# Editing a nanobody against a DUF4258 domain-containing protein

The target is a DUF4258 domain-containing protein from Cystobacterineae.

Target sequence: MDVFFDVGPFRLTRHAKQRAVERGISLEVVRIVIRHGMPLRDERGDRYSVQGVRRPCCIPPGLWNKALGVVVPVDRYGDIPTLIRESGPKAGAGRG

Starting nanobody, the binder (numbered sequentially along the chain): EVQLLESGGGLVQPGGSLRLSCAASGRTDSIIYMGWFRQAPGKGREFVATIKWIDGSTYYGDSVKGRFTISRDNSKNTAYLQMNSLRAEDTAVYYCAAVAWEDISPGARRPSLYWGQGTQVTVSS

Predicted starting complex, target first:
């Protein structure tokens, strides 16, 4: 059983942990997005997303699909202040 | 890149103390966290302690809270784990870990995890 209280060495804030529960984002998905996601840096810090990224062969397609649409910000202090599920599909579209 | 050099493991009696050290080299200005994990035979890896490099904030696993103290010396890029009141269940290989920024390409970076080779701590009566 490998349930981290933080993602690898990263520390999720209380707010980010609450968002994970609310949005159904597992810690395993967060690890995938940080490890394999495309980094984007702006004035707010760094953020990571697997949108548009080719699935690595070591990650099962079902698990990869759960990571699509998840955005993981990492602030300049190395903490994950929140977790974002981008609404590419609308609520009705998300059922497809 | 960050390289980690661990020292200080060994054999100690229950109730005794031991101090682990982890010296970082390479791109040490990119370090975000340093800390320790441990792995006992037949068990998964367990978080022990971590220290945030920028502000010195410390975080401990529940099993070691109150007995272990993590500290740092920024001038030596070294983290220390003071282990007091040691118990048989603390027997494990202790791995130093660091989180540091890794440059992927110009303007892009990723937090990456670096591990030491591990040092054995054995608590035996």
């Amino acid at each position: 059983m490998d349930v981290f209280f933080d993602v690898g060495p990263f520390r999720l804030t209380r707010h980010a942990k609450q968002r994970a529960v609310e949005r159904g984002i597992s810690l395993e998905v967060v690890r995938i997005v940080i490890r394999h996601g495309m980094p984007l840096r702006d004035e707010r810090g760094d953020r990571y997303s697997v949108q548009g990224v080719r699935r690595p062969c070591c990650i099962p397609p079902g698990l990869w699909n759960k990571a699509l649409g998840v955005v993981v910000p990492v602030d300049r202090y190395g903490d994950i202040p929140t977790l974002i599920r981008e609404s590419g599909p609308k609520a009705g579209a998300g059922r497809g | 890149e960050v390289q980690l050099l661990e020292s200080g493991g060994g054999l100690v009696q229950p109730g005794g103390s031991l101090r682990l050290s982890c010296a970082a080299s390479g791109r040490t200005d990119s370090i975000i966290y340093m800390g320790w994990f441990r792995q006992a035979p037949g068990k998964g890896r367990e978080f022990v302690a971590t220290i945030k490099w920028i502000d010195g904030s410390t975080y401990y696993g529940d099993s070691v809270k109150g007995r272990f103290t993590i500290s740092r010396d920024n001038s030596k890029n070294t983290a220390y784990l003071q282990m007091n009141s040691l118990r048989a269940e603390d027997t494990a290989v202790y791995y130093c870990a660091a989180v540091a920024w890794e440059d992927i390409s110009p303007g892009a970076r990723r937090p990456s995890l670096y591990w030491g080779q591990g040092t054995q701590v054995t608590v035996s009566s």

All structures and outcomes here come from computational predictions of the binding interface, and none has been measured.

## Mutant 1: Trp101→Asp

Is Trp101→Asp, in the binder's CDR3 loop, an upgrade over the starting design for predicted binding?

Result: No, it's a downgrade. Trp101 rests against the target's Asp46 and Val74, whereas the mutant cannot be placed reliably on the target. Aspartate probably offers too little surface to cover Val74, and it could repel Asp46. The starting design remains the running best.

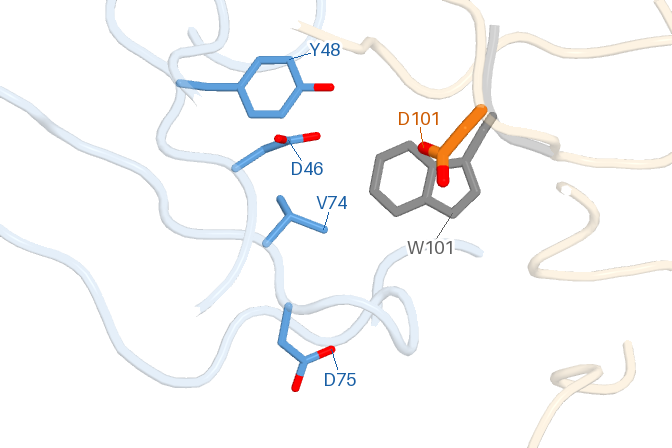
Trp101→Asp near the target's Asp46, Tyr48 and Val74, with the old side chain gray, the new one orange and target residues blue. Throughout, dashed lines are the polar contacts of just the one model drawn; the text counts only contacts that most of the models share.

## Mutant 2: Arg109→Asn

Would you expect Arg109→Asn, in CDR3, to loosen the binder's hold on the target?

Result: Yes, the predicted hold loosens. Arg109 lies against the target's Asp46 and forms a salt bridge with it, while its backbone hydrogen-bonds to the target's Tyr48. The mutant's position is uncertain, but neutral asparagine cannot form that salt bridge. This loss likely outweighs any relief from removing a positive charge near the target's Arg41.

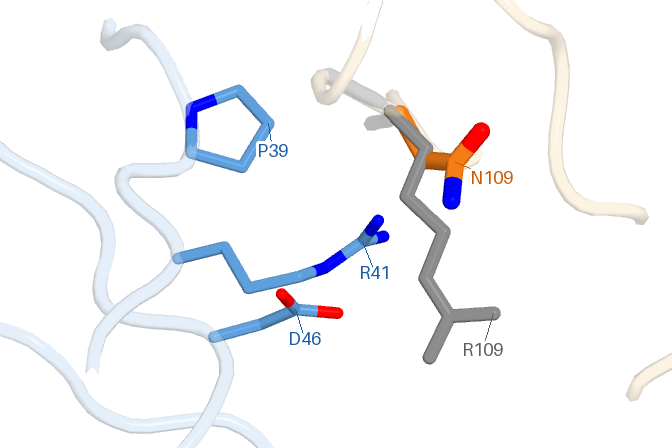
Arg109→Asn beside the target's Pro39, Arg41 and Asp46.

## Mutant 3: Lys52→Ile and Trp101→Lys

Do Lys52→Ile in CDR2 and Trp101→Lys in CDR3 together damage binding?

Result: They do; predicted binding suffers. The pair removes Lys52's salt bridge to the target's Asp79 and the ring that covers the target's Asp46 and Val74. A lysine at 101 could in principle pair with Asp46, but no dependable binding mode emerges. Either edit, or both, could be responsible.

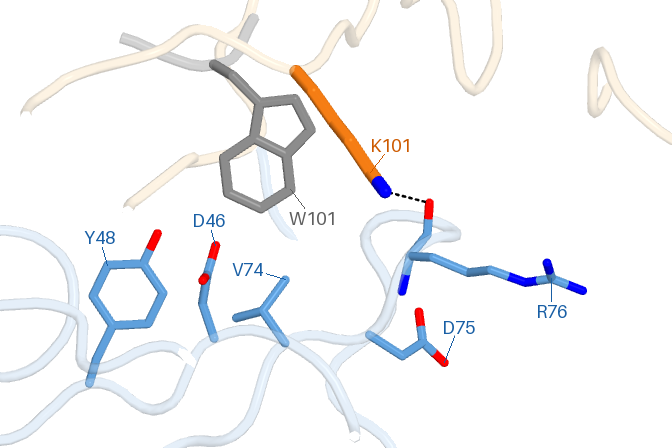
Trp101→Lys near the target's Asp46, Val74 and Arg76.

## Mutant 4: Val99→Lys

If Val99→Lys, in CDR3, were the only difference from the running best, would binding remain the same?

Result: No, it is predicted to decrease. Val99 makes a nonpolar contact with the target's Pro9, and with lysine the arrangement of the complex becomes unclear. A charged group is probably costly to bury against a proline ring, which offers it no partner.

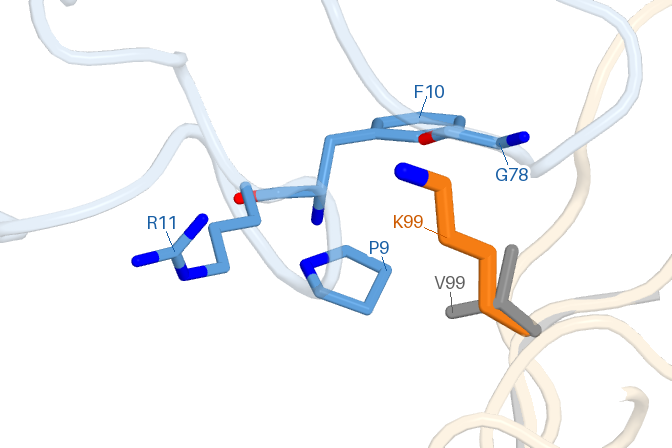
Val99→Lys, laid onto the earlier design's pose, near the target's Pro9, Phe10 and Arg11.

## Mutant 5: Arg110→Ile

Is Arg110→Ile, in CDR3, an upgrade over the running best?

Result: No, it's a predicted downgrade. Arg110 leans on the target's Arg35 and hydrogen-bonds to the backbone of the target's Ile34, Arg35 and Gly37. The mutant has no trustworthy placement. Isoleucine is shorter and its side chain cannot donate hydrogen bonds, which may explain the loss.

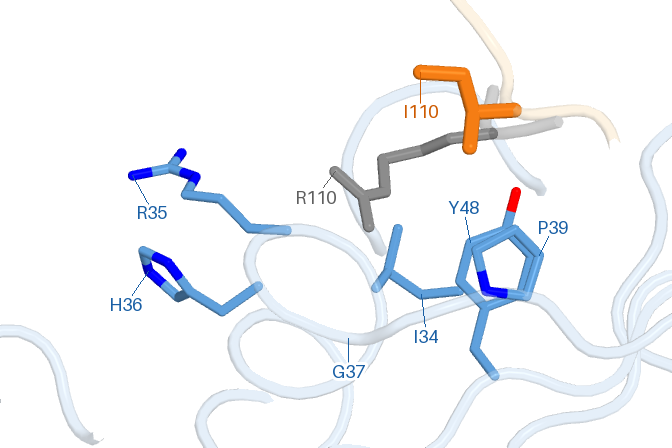
Arg110→Ile beside the target's Ile34, Arg35 and Gly37.

## Mutant 6: Trp101→Tyr

Would you expect Trp101→Tyr to loosen the binder's hold?

Result: Yes, it loosens in the prediction. Tyrosine keeps an aromatic ring where tryptophan meets the target's Asp46 and Val74, yet the model cannot settle on a complex. Taken with the aspartate and lysine mutants, this suggests that the site favors the size and shape of tryptophan's double ring.

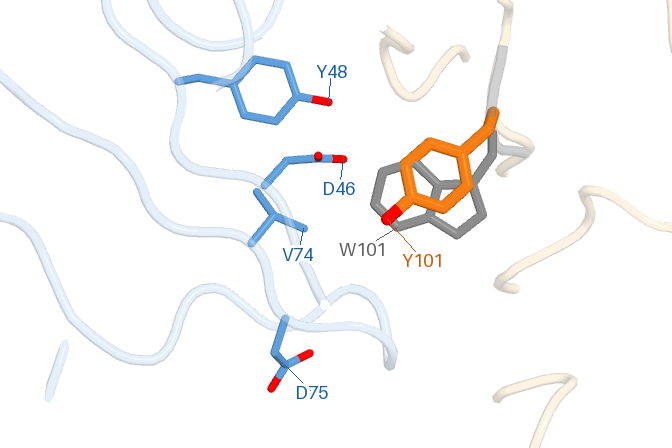
Trp101→Tyr near the target's Asp46, Tyr48 and Val74.

## Mutant 7: Arg110→Asn

Does Arg110→Asn damage binding to the target?

Result: It does; computed binding suffers, and the mutant's placement is in doubt. Unlike isoleucine, asparagine can donate hydrogen bonds, but it may be too short to reach the target backbone at Ile34, Arg35 and Gly37. Both replacements also give up arginine's positive charge.

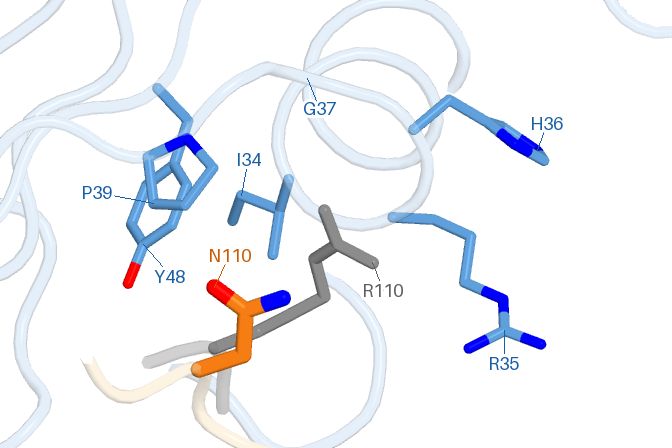
Arg110→Asn, laid onto the earlier design's pose, beside the target's Ile34, Arg35 and Gly37.

## Mutant 8: Ile32→Thr and Pro111→Glu

If Ile32→Thr in CDR1 and Pro111→Glu in CDR3 were the only differences from the running best, would binding remain the same?

Result: No, it is predicted to decrease, with no clear docking position. Ile32 only grazes the target's Tyr77 and Gly78, while Pro111 sits against the target's Phe10 and Tyr48. Glutamate would bring charge to this aromatic patch and remove proline's restraint on the loop. That is a plausible cause, but the threonine may contribute too.

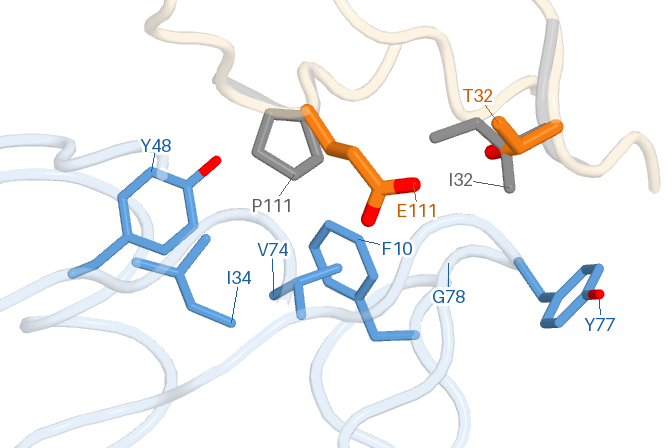
Pro111→Glu and Ile32→Thr, laid onto the earlier design's pose, with the target's Phe10, Tyr48, Tyr77 and Gly78.

## Mutant 9: Ile32→Val

Is Ile32→Val an upgrade over the running best?

Result: No, it's a modelled downgrade. Valine is just one carbon smaller, yet the binder no longer finds a reliable position. Ile32's faint contact with the target's Tyr77 and Gly78 does not explain this; it may instead help shape CDR1.

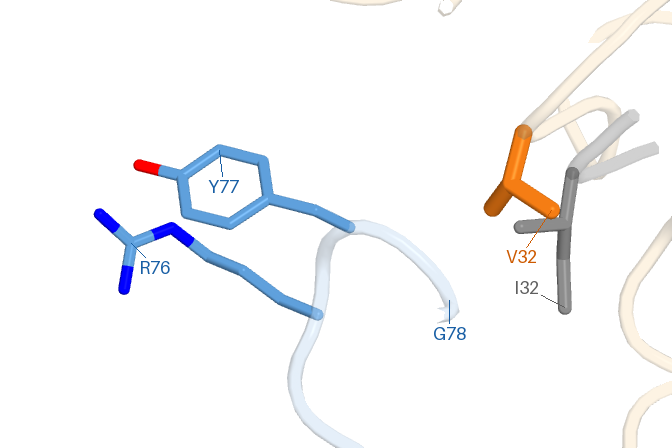
Ile32→Val near the target's Arg76, Tyr77 and Gly78.

## Mutant 10: Ile32→His and Tyr59→Thr

Would you expect Ile32→His in CDR1, together with Tyr59→Thr in CDR2, to loosen the binder's hold?

Result: Yes, the computed hold loosens, and the mutant's contacts cannot be established. Histidine puts a polar ring near the target's Tyr77, while threonine removes the ring that lies against the target's Arg11. Their effects cannot be separated, so the running best is still the unedited binder.

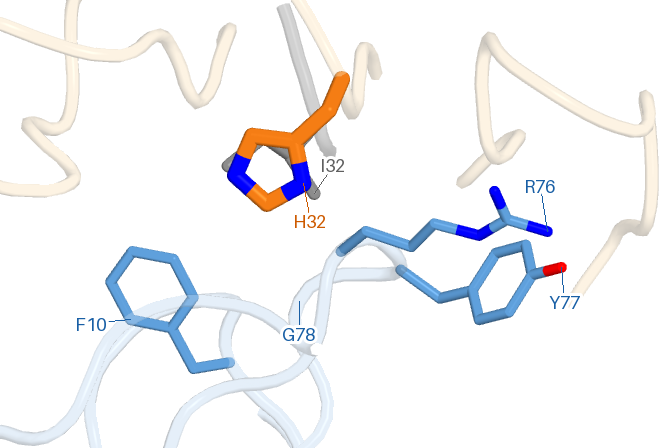
Ile32→His near the target's Arg76, Tyr77 and Gly78.

## Mutant 11: Val99→Leu

Does Val99→Leu damage binding to the target?

Result: It doesn't; predicted binding improves. Valine touches the target's Pro9, but leucine has no consistent target contact here, so direct packing does not explain the gain. Elsewhere, the binder's Lys52 now lies against the target's Tyr77. Leucine adds bulk without lysine's charge and may subtly change how the binder sits. Leu99 is carried into the new running best.

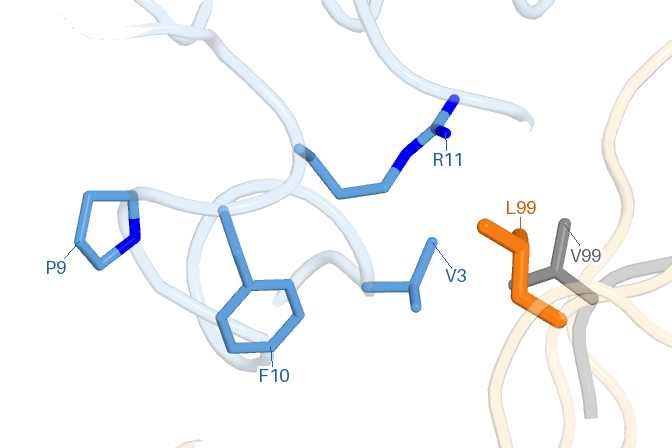
Val99→Leu near the target's Pro9, Phe10 and Arg11.

## Mutant 12: Tyr33→Arg

If Tyr33→Arg, in CDR1, were the only difference from the running best, would binding remain the same?

Result: No, it is predicted to increase. Tyr33 rests on the target's Arg11 and hydrogen-bonds to the target's Asp79. Arginine instead forms a salt bridge with Asp79, lies against the target's Pro9, and hydrogen-bonds to the backbone of both Pro9 and Tyr77. Its long, positively charged side chain appears well suited to these oxygen atoms.

The binder's Ile32 also gains packing on the target's Tyr77, and its Ile54 on the target's Arg76. Arg33 joins Leu99 in the running best.

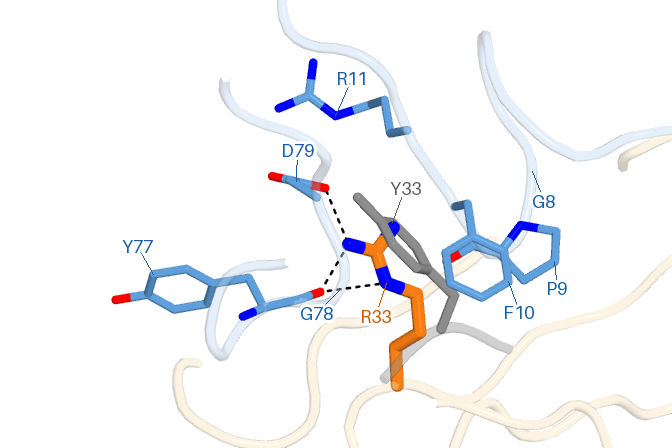
Tyr33→Arg among the target's Pro9, Arg11, Tyr77 and Asp79.

## Mutant 13: Arg110→Asn with Arg33 and Leu99 in place

Is Arg110→Asn an upgrade over this running best?

Result: No, it's a large predicted downgrade, leaving no credible placement. In this running best, Arg110 only brushes the target's Ile34, Arg35, Gly37 and Tyr48, so its contacts hardly account for the size of the drop. As every replacement tried here loses, arginine's length or charge may matter beyond any particular hydrogen bond. Arg110 stays.

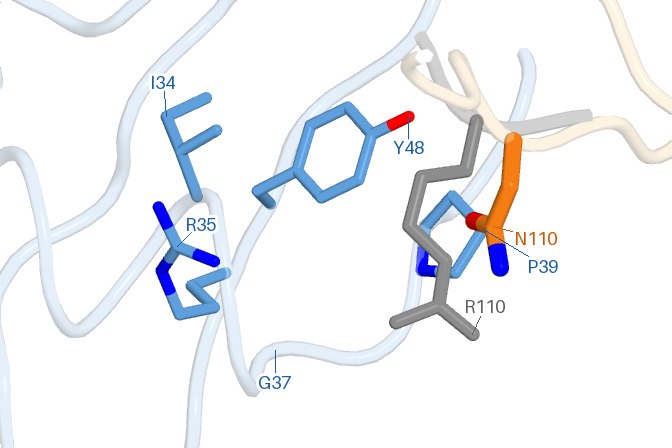
Arg110→Asn near the target's Ile34, Arg35, Gly37 and Tyr48.

## Mutant 14: Arg33→Asn and Thr50→Trp

Would you expect Arg33→Asn in CDR1, together with Thr50→Trp in CDR2, to loosen the binder's hold?

Result: No, the pair tightens the predicted hold. Asn33 keeps the hydrogen bond to the backbone of the target's Tyr77, but gives up arginine's contacts with the target's Pro9 and Asp79. Thr50 makes no lasting target contact, whereas Trp50 reaches the target's Phe4 and Phe5. The binder's Lys52 also gains a hydrogen bond to Tyr77's backbone.

New aromatic packing may outweigh the lost salt bridge, and the smaller asparagine may leave room for tryptophan, but neither edit is tested alone. Both enter the running best, alongside Leu99.

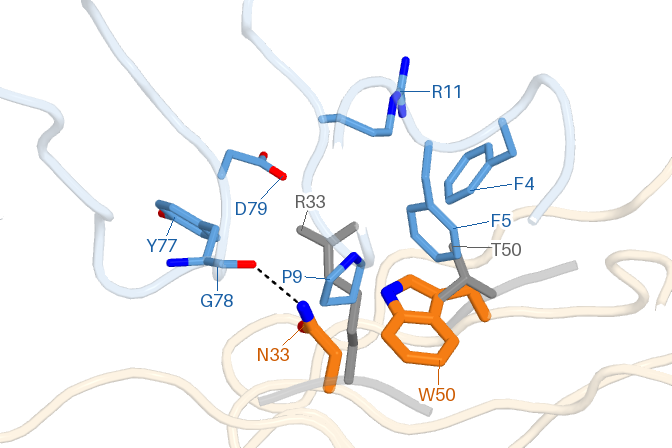
Arg33→Asn and Thr50→Trp with the target's Phe4, Phe5, Pro9, Tyr77 and Asp79.

## Mutant 15: Leu113→Asn

Does Leu113→Asn, in CDR3, damage binding to the target?

Result: It does; modelled binding suffers. Asparagine still touches the target's Pro9, as leucine does, but contacts shift around it. The binder's Trp50 and Trp115 gain Pro9, and its Leu99 gains the target's Gly78. Meanwhile, its Ile32, Trp50 and Ala108 lose the target's Tyr77, Phe4 and Pro39, respectively. A polar amide is probably a poorer partner for proline, and the new contacts do not seem to compensate. Leu113 stays.

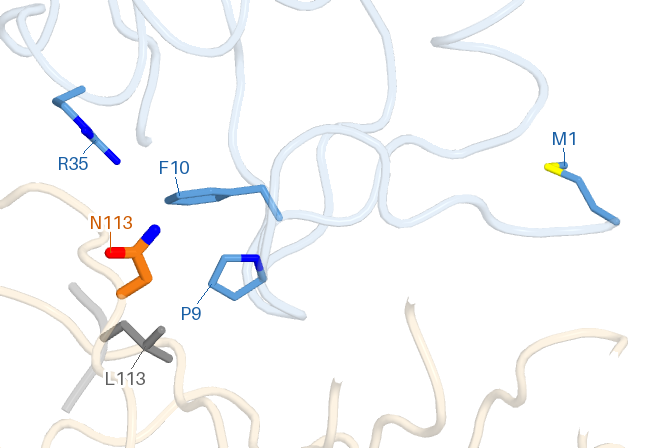
Leu113→Asn near the target's Met1, Pro9 and Phe10.

## Mutant 16: Ile54→Leu

If Ile54→Leu, in CDR2, were the only difference from the running best, would binding remain the same?

Result: Yes, predicted binding remains about the same. Both side chains lie against the target's Arg76 and Tyr77. They match in size and nonpolar character, and this spot appears indifferent to their branching. The running best keeps Ile54.

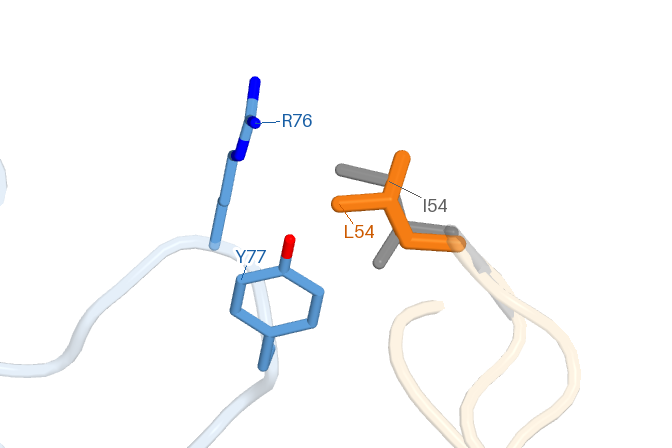
Ile54→Leu beside the target's Arg76 and Tyr77.

## The final design

The overall best is mutant 14, which differs from the start by Tyr33→Asn, Thr50→Trp and Val99→Leu. Its predicted binding is far better than the starting design's, although confidence in the modelled interface is only moderate.

Final sequence: EVQLLESGGGLVQPGGSLRLSCAASGRTDSIINMGWFRQAPGKGREFVAWIKWIDGSTYYGDSVKGRFTISRDNSKNTAYLQMNSLRAEDTAVYYCAALAWEDISPGARRPSLYWGQGTQVTVSS

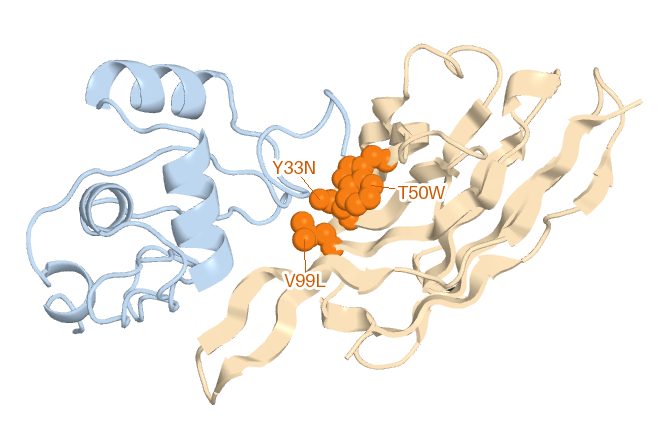
The whole final complex, with the target pale blue, the binder pale orange and the side chains that differ from the start as orange spheres.

## What this target wants from a binder

The predictions favor aromatic cover for the target's Phe4 and Phe5, supplied by the binder's Trp50 and Tyr59 and its framework residues Phe37 and Phe47. Around the target's Pro9 and Phe10, they favor nonpolar side chains: Leu99, which touches both in the final design, along with Pro111 and Leu113.

At the target's Arg76 to Asp79, the favored design combines packing with polar contacts. The binder's Ile32, Ile54 and Asp55 lie against Tyr77, Asn33 and Lys52 hydrogen-bond to its backbone, and Lys52 pairs with Asp79. Leucine serves about as well at binder position 54, and arginine outperforms tyrosine at 33 when Thr50 is present.

In CDR3, the predictions favor Trp101 over the target's Asp46 and Val74, Arg109 paired with Asp46, and Arg110 and Pro111 against the target's Tyr48. The binder's Ile104 and Ala108 add packing on the target's Pro39.

They disfavor replacing the binder's Trp101 or either of those arginines, putting lysine at 99 or asparagine at 113, and trimming Ile32. Even a residue with only faint target contacts can matter to predicted binding.